Q: The target is a Tsi6 domain-containing protein: MSERLKLLESGKKRCDELLSKYPGSVALQSVAKQIEYLIELEQGIHSDRSRLKDITIGVLTAREIEQLDDDAAEIFYQIASASKVM

The starting design is a 93-residue minibinder: SPKLSPEEVEREVKKYGDKIKSVIERIKKGELTSEEQEEEFRDLAAEIIEVGSPEVVSRLLPLLRELEKEASGDALEYIERLIRRSEYWLEAQ

Structure prediction before any mutation:
Amino acid sequence: MSERLKLLESGKKRCDELLSKYPGSVALQSVAKQIEYLIELEQGIHSDRSRLKDITIGVLTAREIEQLDDDAAEIFYQIASASKVM
Amino acid sequence: SPKLSPEEVEREVKKYGDKIKSVIERIKKGELTSEEQEEEFRDLAAEIIEVGSPEVVSRLLPLLRELEKEASGDALEYIERLIRRSEYWLEAQ
Repeated sequence: MSERLKLLESGKKRCDELLSKYPGSVALQSVAKQIEYLIELEQGIHSDRSRLKDITIGVLTAREIEQLDDDAAEIFYQIASASKVM
Repeated sequence: SPKLSPEEVEREVKKYGDKIKSVIERIKKGELTSEEQEEEFRDLAAEIIEVGSPEVVSRLLPLLRELEKEASGDALEYIERLIRRSEYWLEAQ
């Protein structure tokens, strides 16, 4: 498993844990969907790179997630930055 | 967010620039445990955001990038975390 895929899977697990605590969070729901898209792209399940420019994980983390879980936010920031070079 | 005067911006930029450099030097000298490094990061990052000034954060970024060029190991990781947090915070404004 690539280092990037390990990071993405860690972020997905962490995001799902947060969603169990905050199921109504639109920001967490969006982050979860965006990470799943990135995982599928990294695994080669699809090759649609056109949505990479629409990733908002970093902004959503700064606005909505830091105050919920600072450690998870660090993972999401790393994912947001990784997405810029995918 | 509060609107700071140019003098207040300069004061806050110097204050936090000096704090960042101090933490980096302590990391380089091996004076912080991993737990102490994490606590310093959380405290410093929170203080900077509480200032609430895009001008202060924007002026701290070039300092961080200069420090990044010369850093390695734990100091580099600390600087990169601050850069990422600052950039996304600015984008969210």

How does it sit on the target?

A: All structures and outcomes here are computed predictions, not measurements. The binder lays its fourth helix against a helical face of the target. Binder Arg81 and Arg84 form salt bridges with target Glu74, and binder Arg85 with target Glu66 and Asp70. Binder Tyr88 rests against target Gly58, Tyr77, Ala80 and Lys84. In the binder's tail, Glu91 and Ala92 meet target Val59 and Arg63 respectively, while Glu38, on its second helix, lies near target Asp70 and Asp71.

Q: What does the first step, Arg84→Asn/Tyr88→Trp/Ala92→Ser, do to the binder?

A: Predicted affinity decreases sharply, and no reliable bound arrangement emerges. Asparagine cannot keep binder Arg84's salt bridge to target Glu74, and tryptophan may be too bulky beside target Gly58, but the replacements cannot be judged separately. The starting design stays.

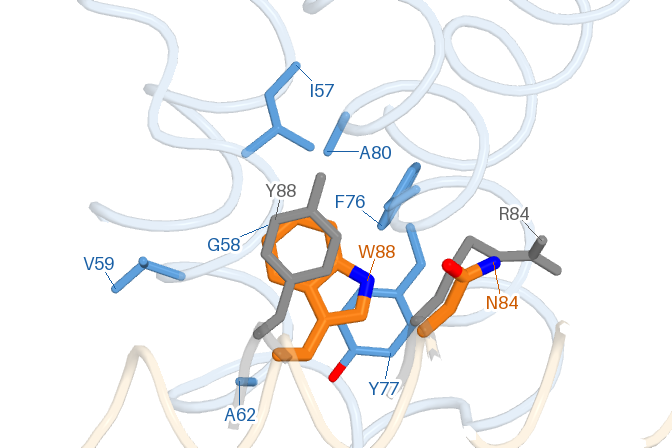
Tyr88→Trp and Arg84→Asn are laid onto the earlier pose near target Gly58, Tyr77 and Ala80, with old side chains gray, new ones orange and target residues blue. Throughout, dashed lines are the polar contacts of just the one model drawn; the description keeps to bonds found in a majority of the models.

Q: What about Tyr88→Phe?

A: Predicted affinity increases, making this the best design so far. Phenylalanine keeps the ring's contacts with target Gly58, Tyr77, Ala80 and Lys84 while giving up tyrosine's hydrogen bonds to target Ser81. A partly buried hydroxyl must shed water, and those bonds may not have repaid that cost.

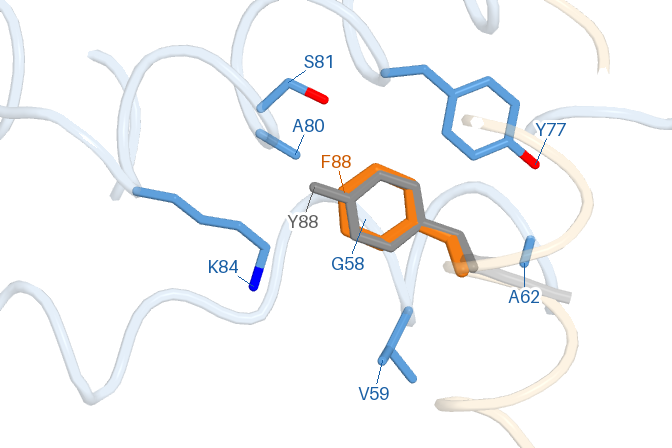
Tyr88→Phe is shown with target Gly58, Tyr77, Ala80, Ser81 and Lys84.

Q: With Phe88 carried forward, how does Arg81→Thr fare?

A: It is predicted to be very damaging and is dropped. The arginine reaches from the fourth helix to pair with target Glu74, whereas the variant has no dependable placement. Threonine is short, neutral and less suited to helices, any of which could matter.

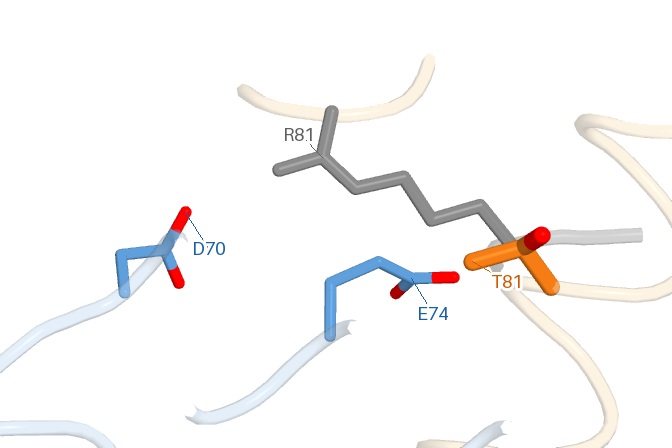
Arg81→Thr appears with target Asp70 and Glu74.

Q: And Arg85→His, one turn along?

A: Predicted affinity is far lower, and the docking becomes uncertain. In the best design so far, Arg85 bridges target Glu66, Asp70 and Glu74, hydrogen-bonds to that aspartate's backbone and leans on target Tyr77. Histidine, shorter and mostly uncharged, probably cannot span this acidic cluster, so arginine stays.

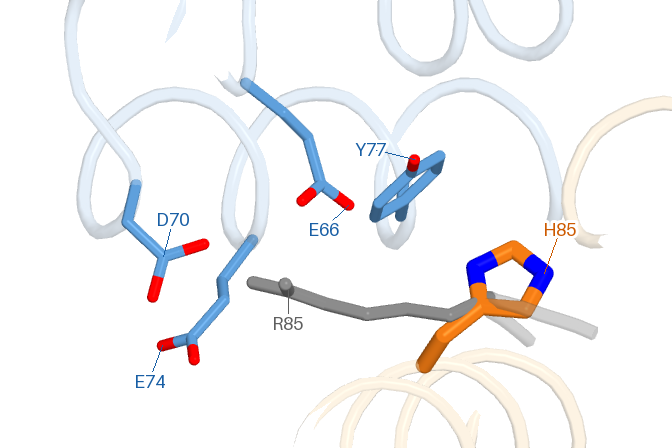
Target Glu66, Asp70, Glu74 and Tyr77 are drawn around Arg85→His.

Q: What comes of Arg85→Gln/Ala92→Pro/Gln93→Ala?

A: The set is predicted to be severely damaging, leaving no trustworthy pose. Glutamine removes binder Arg85's charge, a plausible cause given the previous step. However, the tail changes too, where Ala92 contacts target Arg63 and Gln93 has no regular partner, so the blame cannot be assigned.

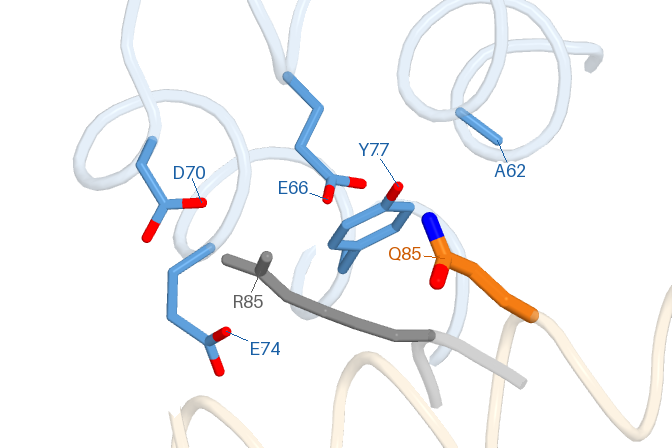
Arg85→Gln is overlaid on the earlier pose beside target Glu66, Asp70, Glu74 and Tyr77.

Q: How about Arg42→Asn/Arg81→Asn/Glu91→Tyr?

A: Predicted affinity decreases greatly, and the new contacts cannot be read with confidence. Binder Arg42, on the second helix, pairs with target Asp70 and Asp71, and binder Arg81 with target Glu74. Removing both charges probably weakens the attraction, although the larger residue near target Val59 may contribute.

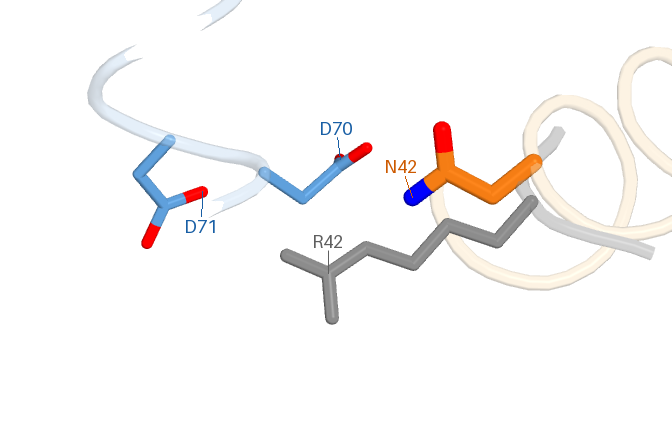
Arg42→Asn is placed on the earlier pose next to target Asp70 and Asp71.

Q: What does Ala46→Thr do?

A: It is predicted to be tolerated, with essentially no change, and is not adopted. Neither side chain at this second-helix position keeps in contact with the target, which presumably explains the indifference.

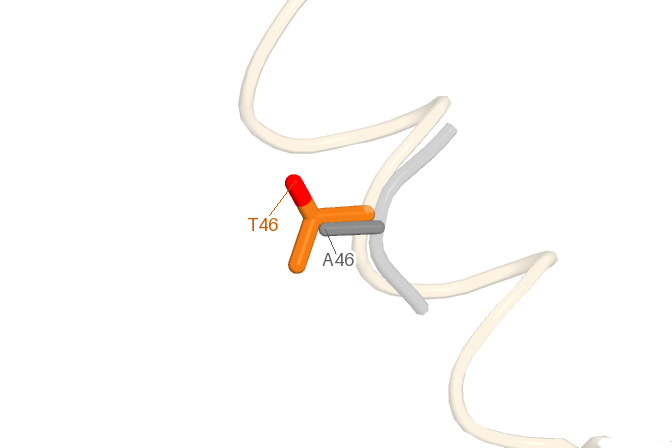
Ala46→Thr is shown with no target residue near enough to draw.

Q: And the charge reversal Glu38→Arg?

A: Predicted affinity is much lower, with no settled binding mode. Binder Glu38 sits near the like charges of target Asp70 and Asp71, so arginine looks sensible, and the contacts do not explain the result. One possibility is that it repels binder Arg42, a helical turn away.

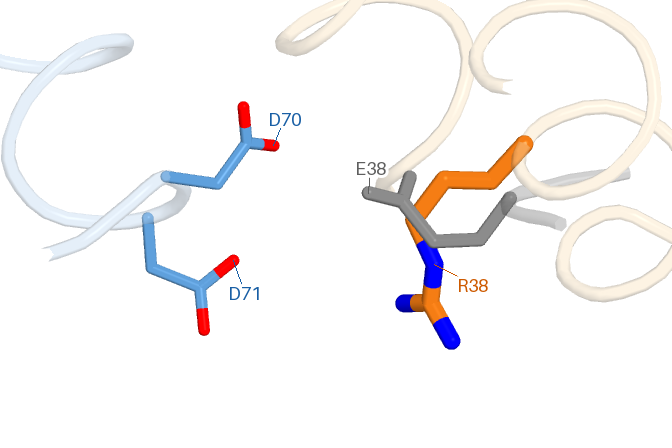
Glu38→Arg is superimposed on the earlier pose with target Asp70 and Asp71.

Q: What happens with Lys19→Gln/Ala45→Arg/Ala46→Thr?

A: Predicted affinity increases greatly, and all three join Phe88 in the best design so far. On the second helix, Ala45 had no lasting contact, but Arg45 reaches target Glu66 to form a salt bridge. Binder positions 19, on the first helix, and 46 remain out of contact. The bridge is an appealing explanation, though this step does not isolate it.

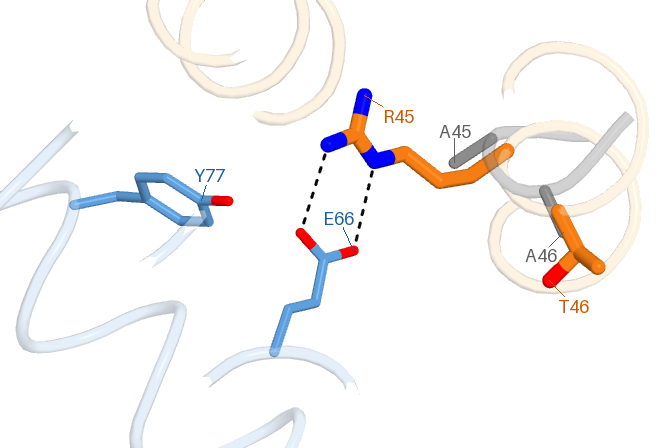
Ala45→Arg and Ala46→Thr appear with target Glu66 and Tyr77.

Q: How does Arg85→His fare on this new background?

A: Again it is predicted to be highly damaging. Binder Arg85 still engages target Glu66, Asp70, Glu74 and Tyr77, and with histidine no convincing complex forms. The added Arg45 apparently cannot stand in for it.

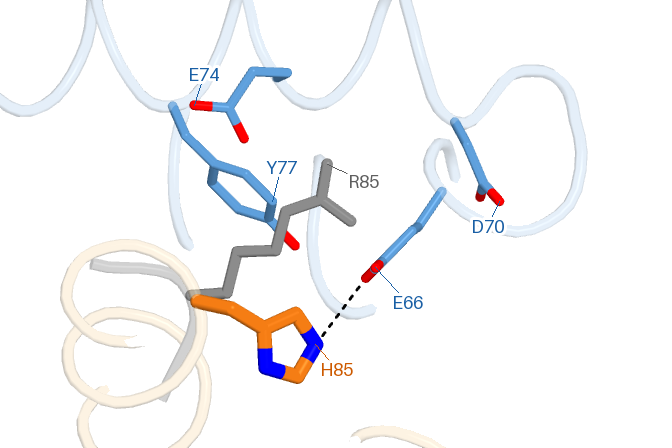
Arg85→His is seen among target Glu66, Asp70, Glu74 and Tyr77.

Q: What about Ile49→Phe, on the second helix?

A: Predicted affinity is about the same, so isoleucine stays. It had no stable contact, and phenylalanine only grazes target Glu66. Binder Arg45 switches from target Glu66 to Asp70, and binder Arg84 gains contact with target Ser81. Meanwhile, binder Arg42 leaves target Asp70 and binder Arg81 loses its bridge to target Glu74. Some pairings seem able to rearrange at little net cost.

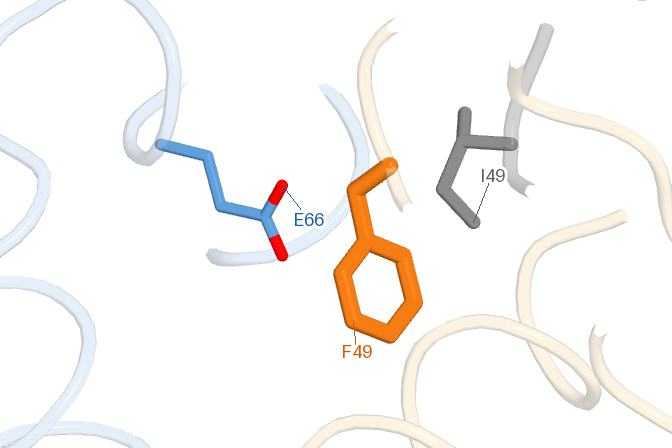
Ile49→Phe is drawn beside target Glu66.

Q: And Trp89→Phe, on the fourth helix?

A: Predicted affinity decreases steeply. Either ring merely brushes target Ala62, so direct contact explains little. Elsewhere, binder Arg85 loses its bridge to target Glu74 and binder Arg42 its packing against target Asp70, which binder Arg45 now bridges. The larger ring may help position its neighbours, and it is retained.

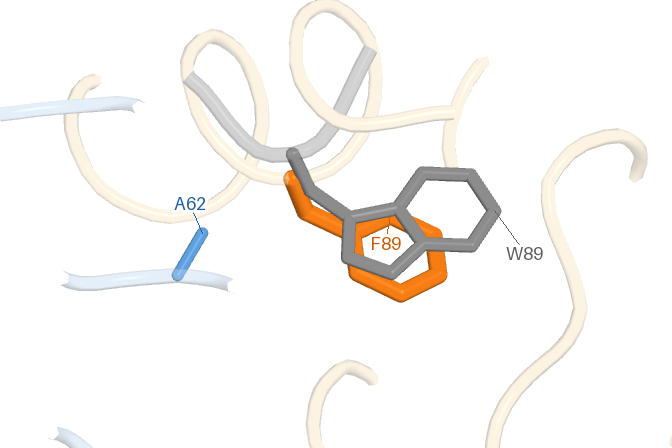
Trp89→Phe is shown next to target Ala62.

Q: What is the result of Asp18→Asn/Asp43→Glu/Phe88→Arg?

A: Predicted affinity is far lower, and the binder's placement is unresolved. Its Asp18 and Asp43 have no consistent target partners, whereas Phe88 nestles against target Gly58, Tyr77, Ala80 and Lys84. A positive charge on that largely nonpolar patch, beside a lysine, is the likely problem, though the other replacements are not cleared.

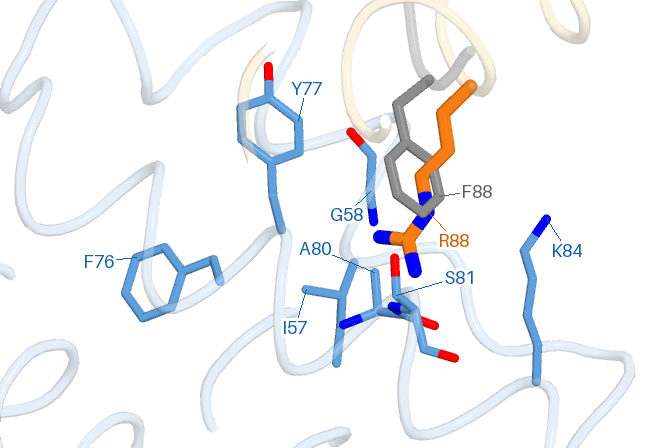
Phe88→Arg is laid onto the earlier pose among target Gly58, Tyr77, Ala80 and Lys84.

Q: What does Phe88→Met do?

A: This is predicted to be strongly damaging. Methionine keeps target Tyr77 but trades the ring's other partners for target Glu74. The binder shifts, bringing its Ile49 against target Ala62 while its Arg42 and Arg81 lose target Asp70 and Glu74 respectively. Being hydrophobic seems insufficient here: a flat, rigid ring may seat the helix in a way that a flexible chain cannot.

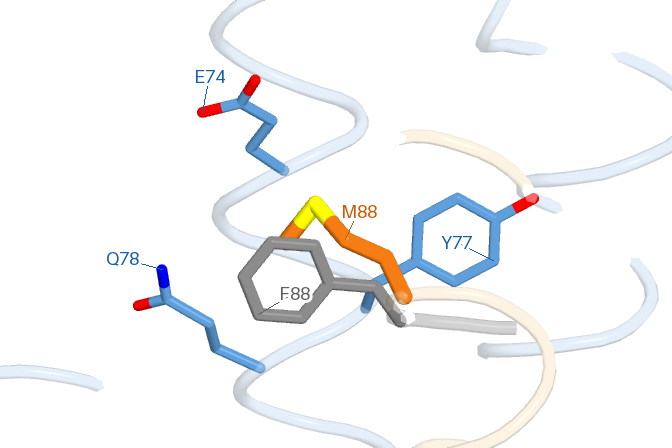
Phe88→Met is shown with target Glu74, Tyr77 and Gln78, the old binder laid onto the new pose.

Q: How about Arg42→Lys/Arg84→Ile/Arg85→Leu?

A: Predicted affinity decreases by a wide margin. Binder Ile84 and Leu85 still touch target Tyr77, but the salt bridges from both positions vanish. Binder Lys42 pairs with target Asp71, and binder Arg45 moves from target Glu66 to Asp70. Taken together, the changes suggest that nonpolar packing cannot replace charge pairing on this acidic surface.

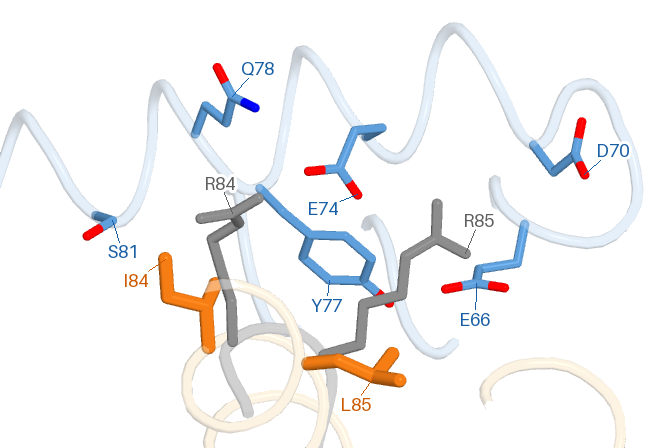
Arg85→Leu and Arg84→Ile appear with target Glu66, Asp70, Glu74, Tyr77 and Ser81.

Q: What happens with the reversion Arg45→Ala?

A: Predicted affinity is much lower, so Arg45 stays. Its bridge to target Glu66 disappears, as do those from binder Arg81 to target Glu74 and from binder Arg85 to target Asp70 and Glu74. Because the binder keeps Gln19 and Thr46, this isolates Arg45 as important to the earlier gain, perhaps because it steadies the wider charged network.

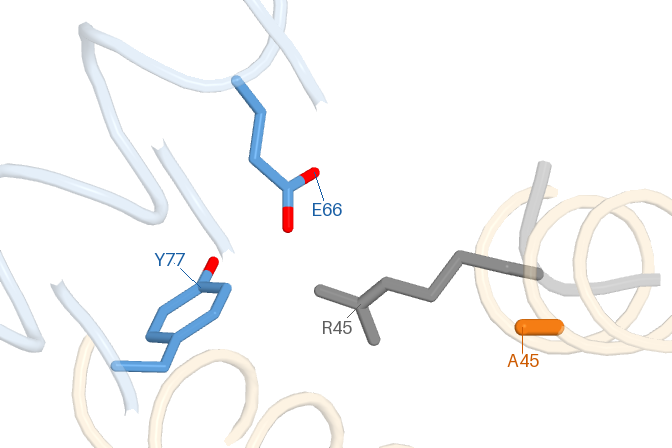
Arg45→Ala is drawn with target Glu66 and Tyr77.

Q: And Ala92→Pro by itself?

A: It is predicted to be advantageous and is kept. Alanine lay against target Val59 and Arg63, with a backbone hydrogen bond to the latter, while proline only skims target Thr56 and Val59. Binder Trp89 now makes a backbone bond to target Arg63 and settles against target Ala62, and binder Ile49 meets target Gln67, although binder Arg81 and Arg84 lose some packing. Proline may stiffen the tail and help reseat the helix. Its earlier appearance alongside Arg85→Gln shows why a combination is a poor verdict on each member.

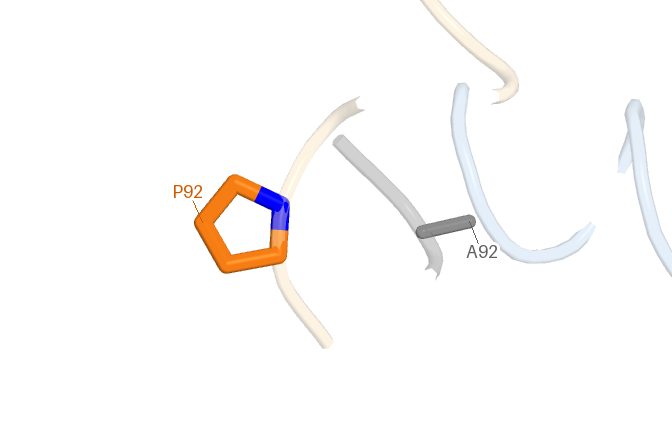
Ala92→Pro is shown with the old binder laid onto the new pose and no target residue close enough to draw.

Q: Which design is best overall?

A: The one carrying Lys19→Gln/Ala45→Arg/Ala46→Thr/Tyr88→Phe/Ala92→Pro. Its predicted affinity is far higher than the starting design's, and its interface is modelled with confidence.

Its sequence is: SPKLSPEEVEREVKKYGDQIKSVIERIKKGELTSEEQEEEFRDLRTEIIEVGSPEVVSRLLPLLRELEKEASGDALEYIERLIRRSEFWLEPQ

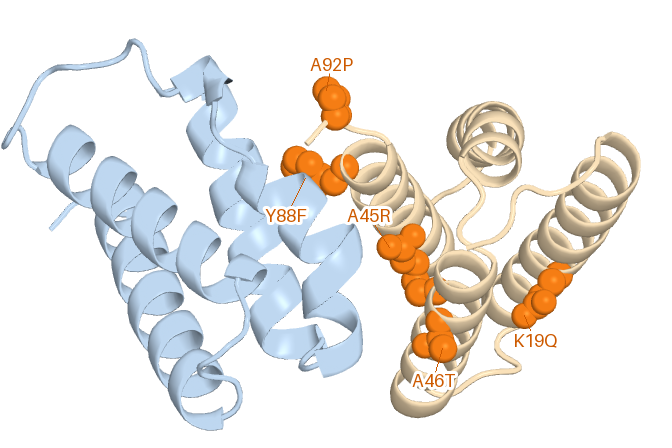
The whole final complex has the target in pale blue, the binder in pale orange and the side chains that differ from the start as orange spheres.

Q: What does this target want from a binder?

A: The predictions favor long, positive side chains facing target Glu66, Asp70, Asp71 and Glu74. Binder Arg85 and Arg45 are central, supported by Arg42 and Arg84, which change only in combinations. Binder Arg81 is also worth keeping, despite having no steady contact in the final complex.

Beside that acidic patch, they favor phenylalanine at binder position 88, against target Gly58, Tyr77, Ala80 and Lys84, with tryptophan at 89, against target Ala62 and Arg63, and proline at 92 in the tail.

They argue against shortening or neutralizing the interface arginines, putting a flexible or charged side chain at 88, and shrinking the ring at 89. They also disfavor arginine at binder position 38, so positive charge appears to help only where it is suitably placed.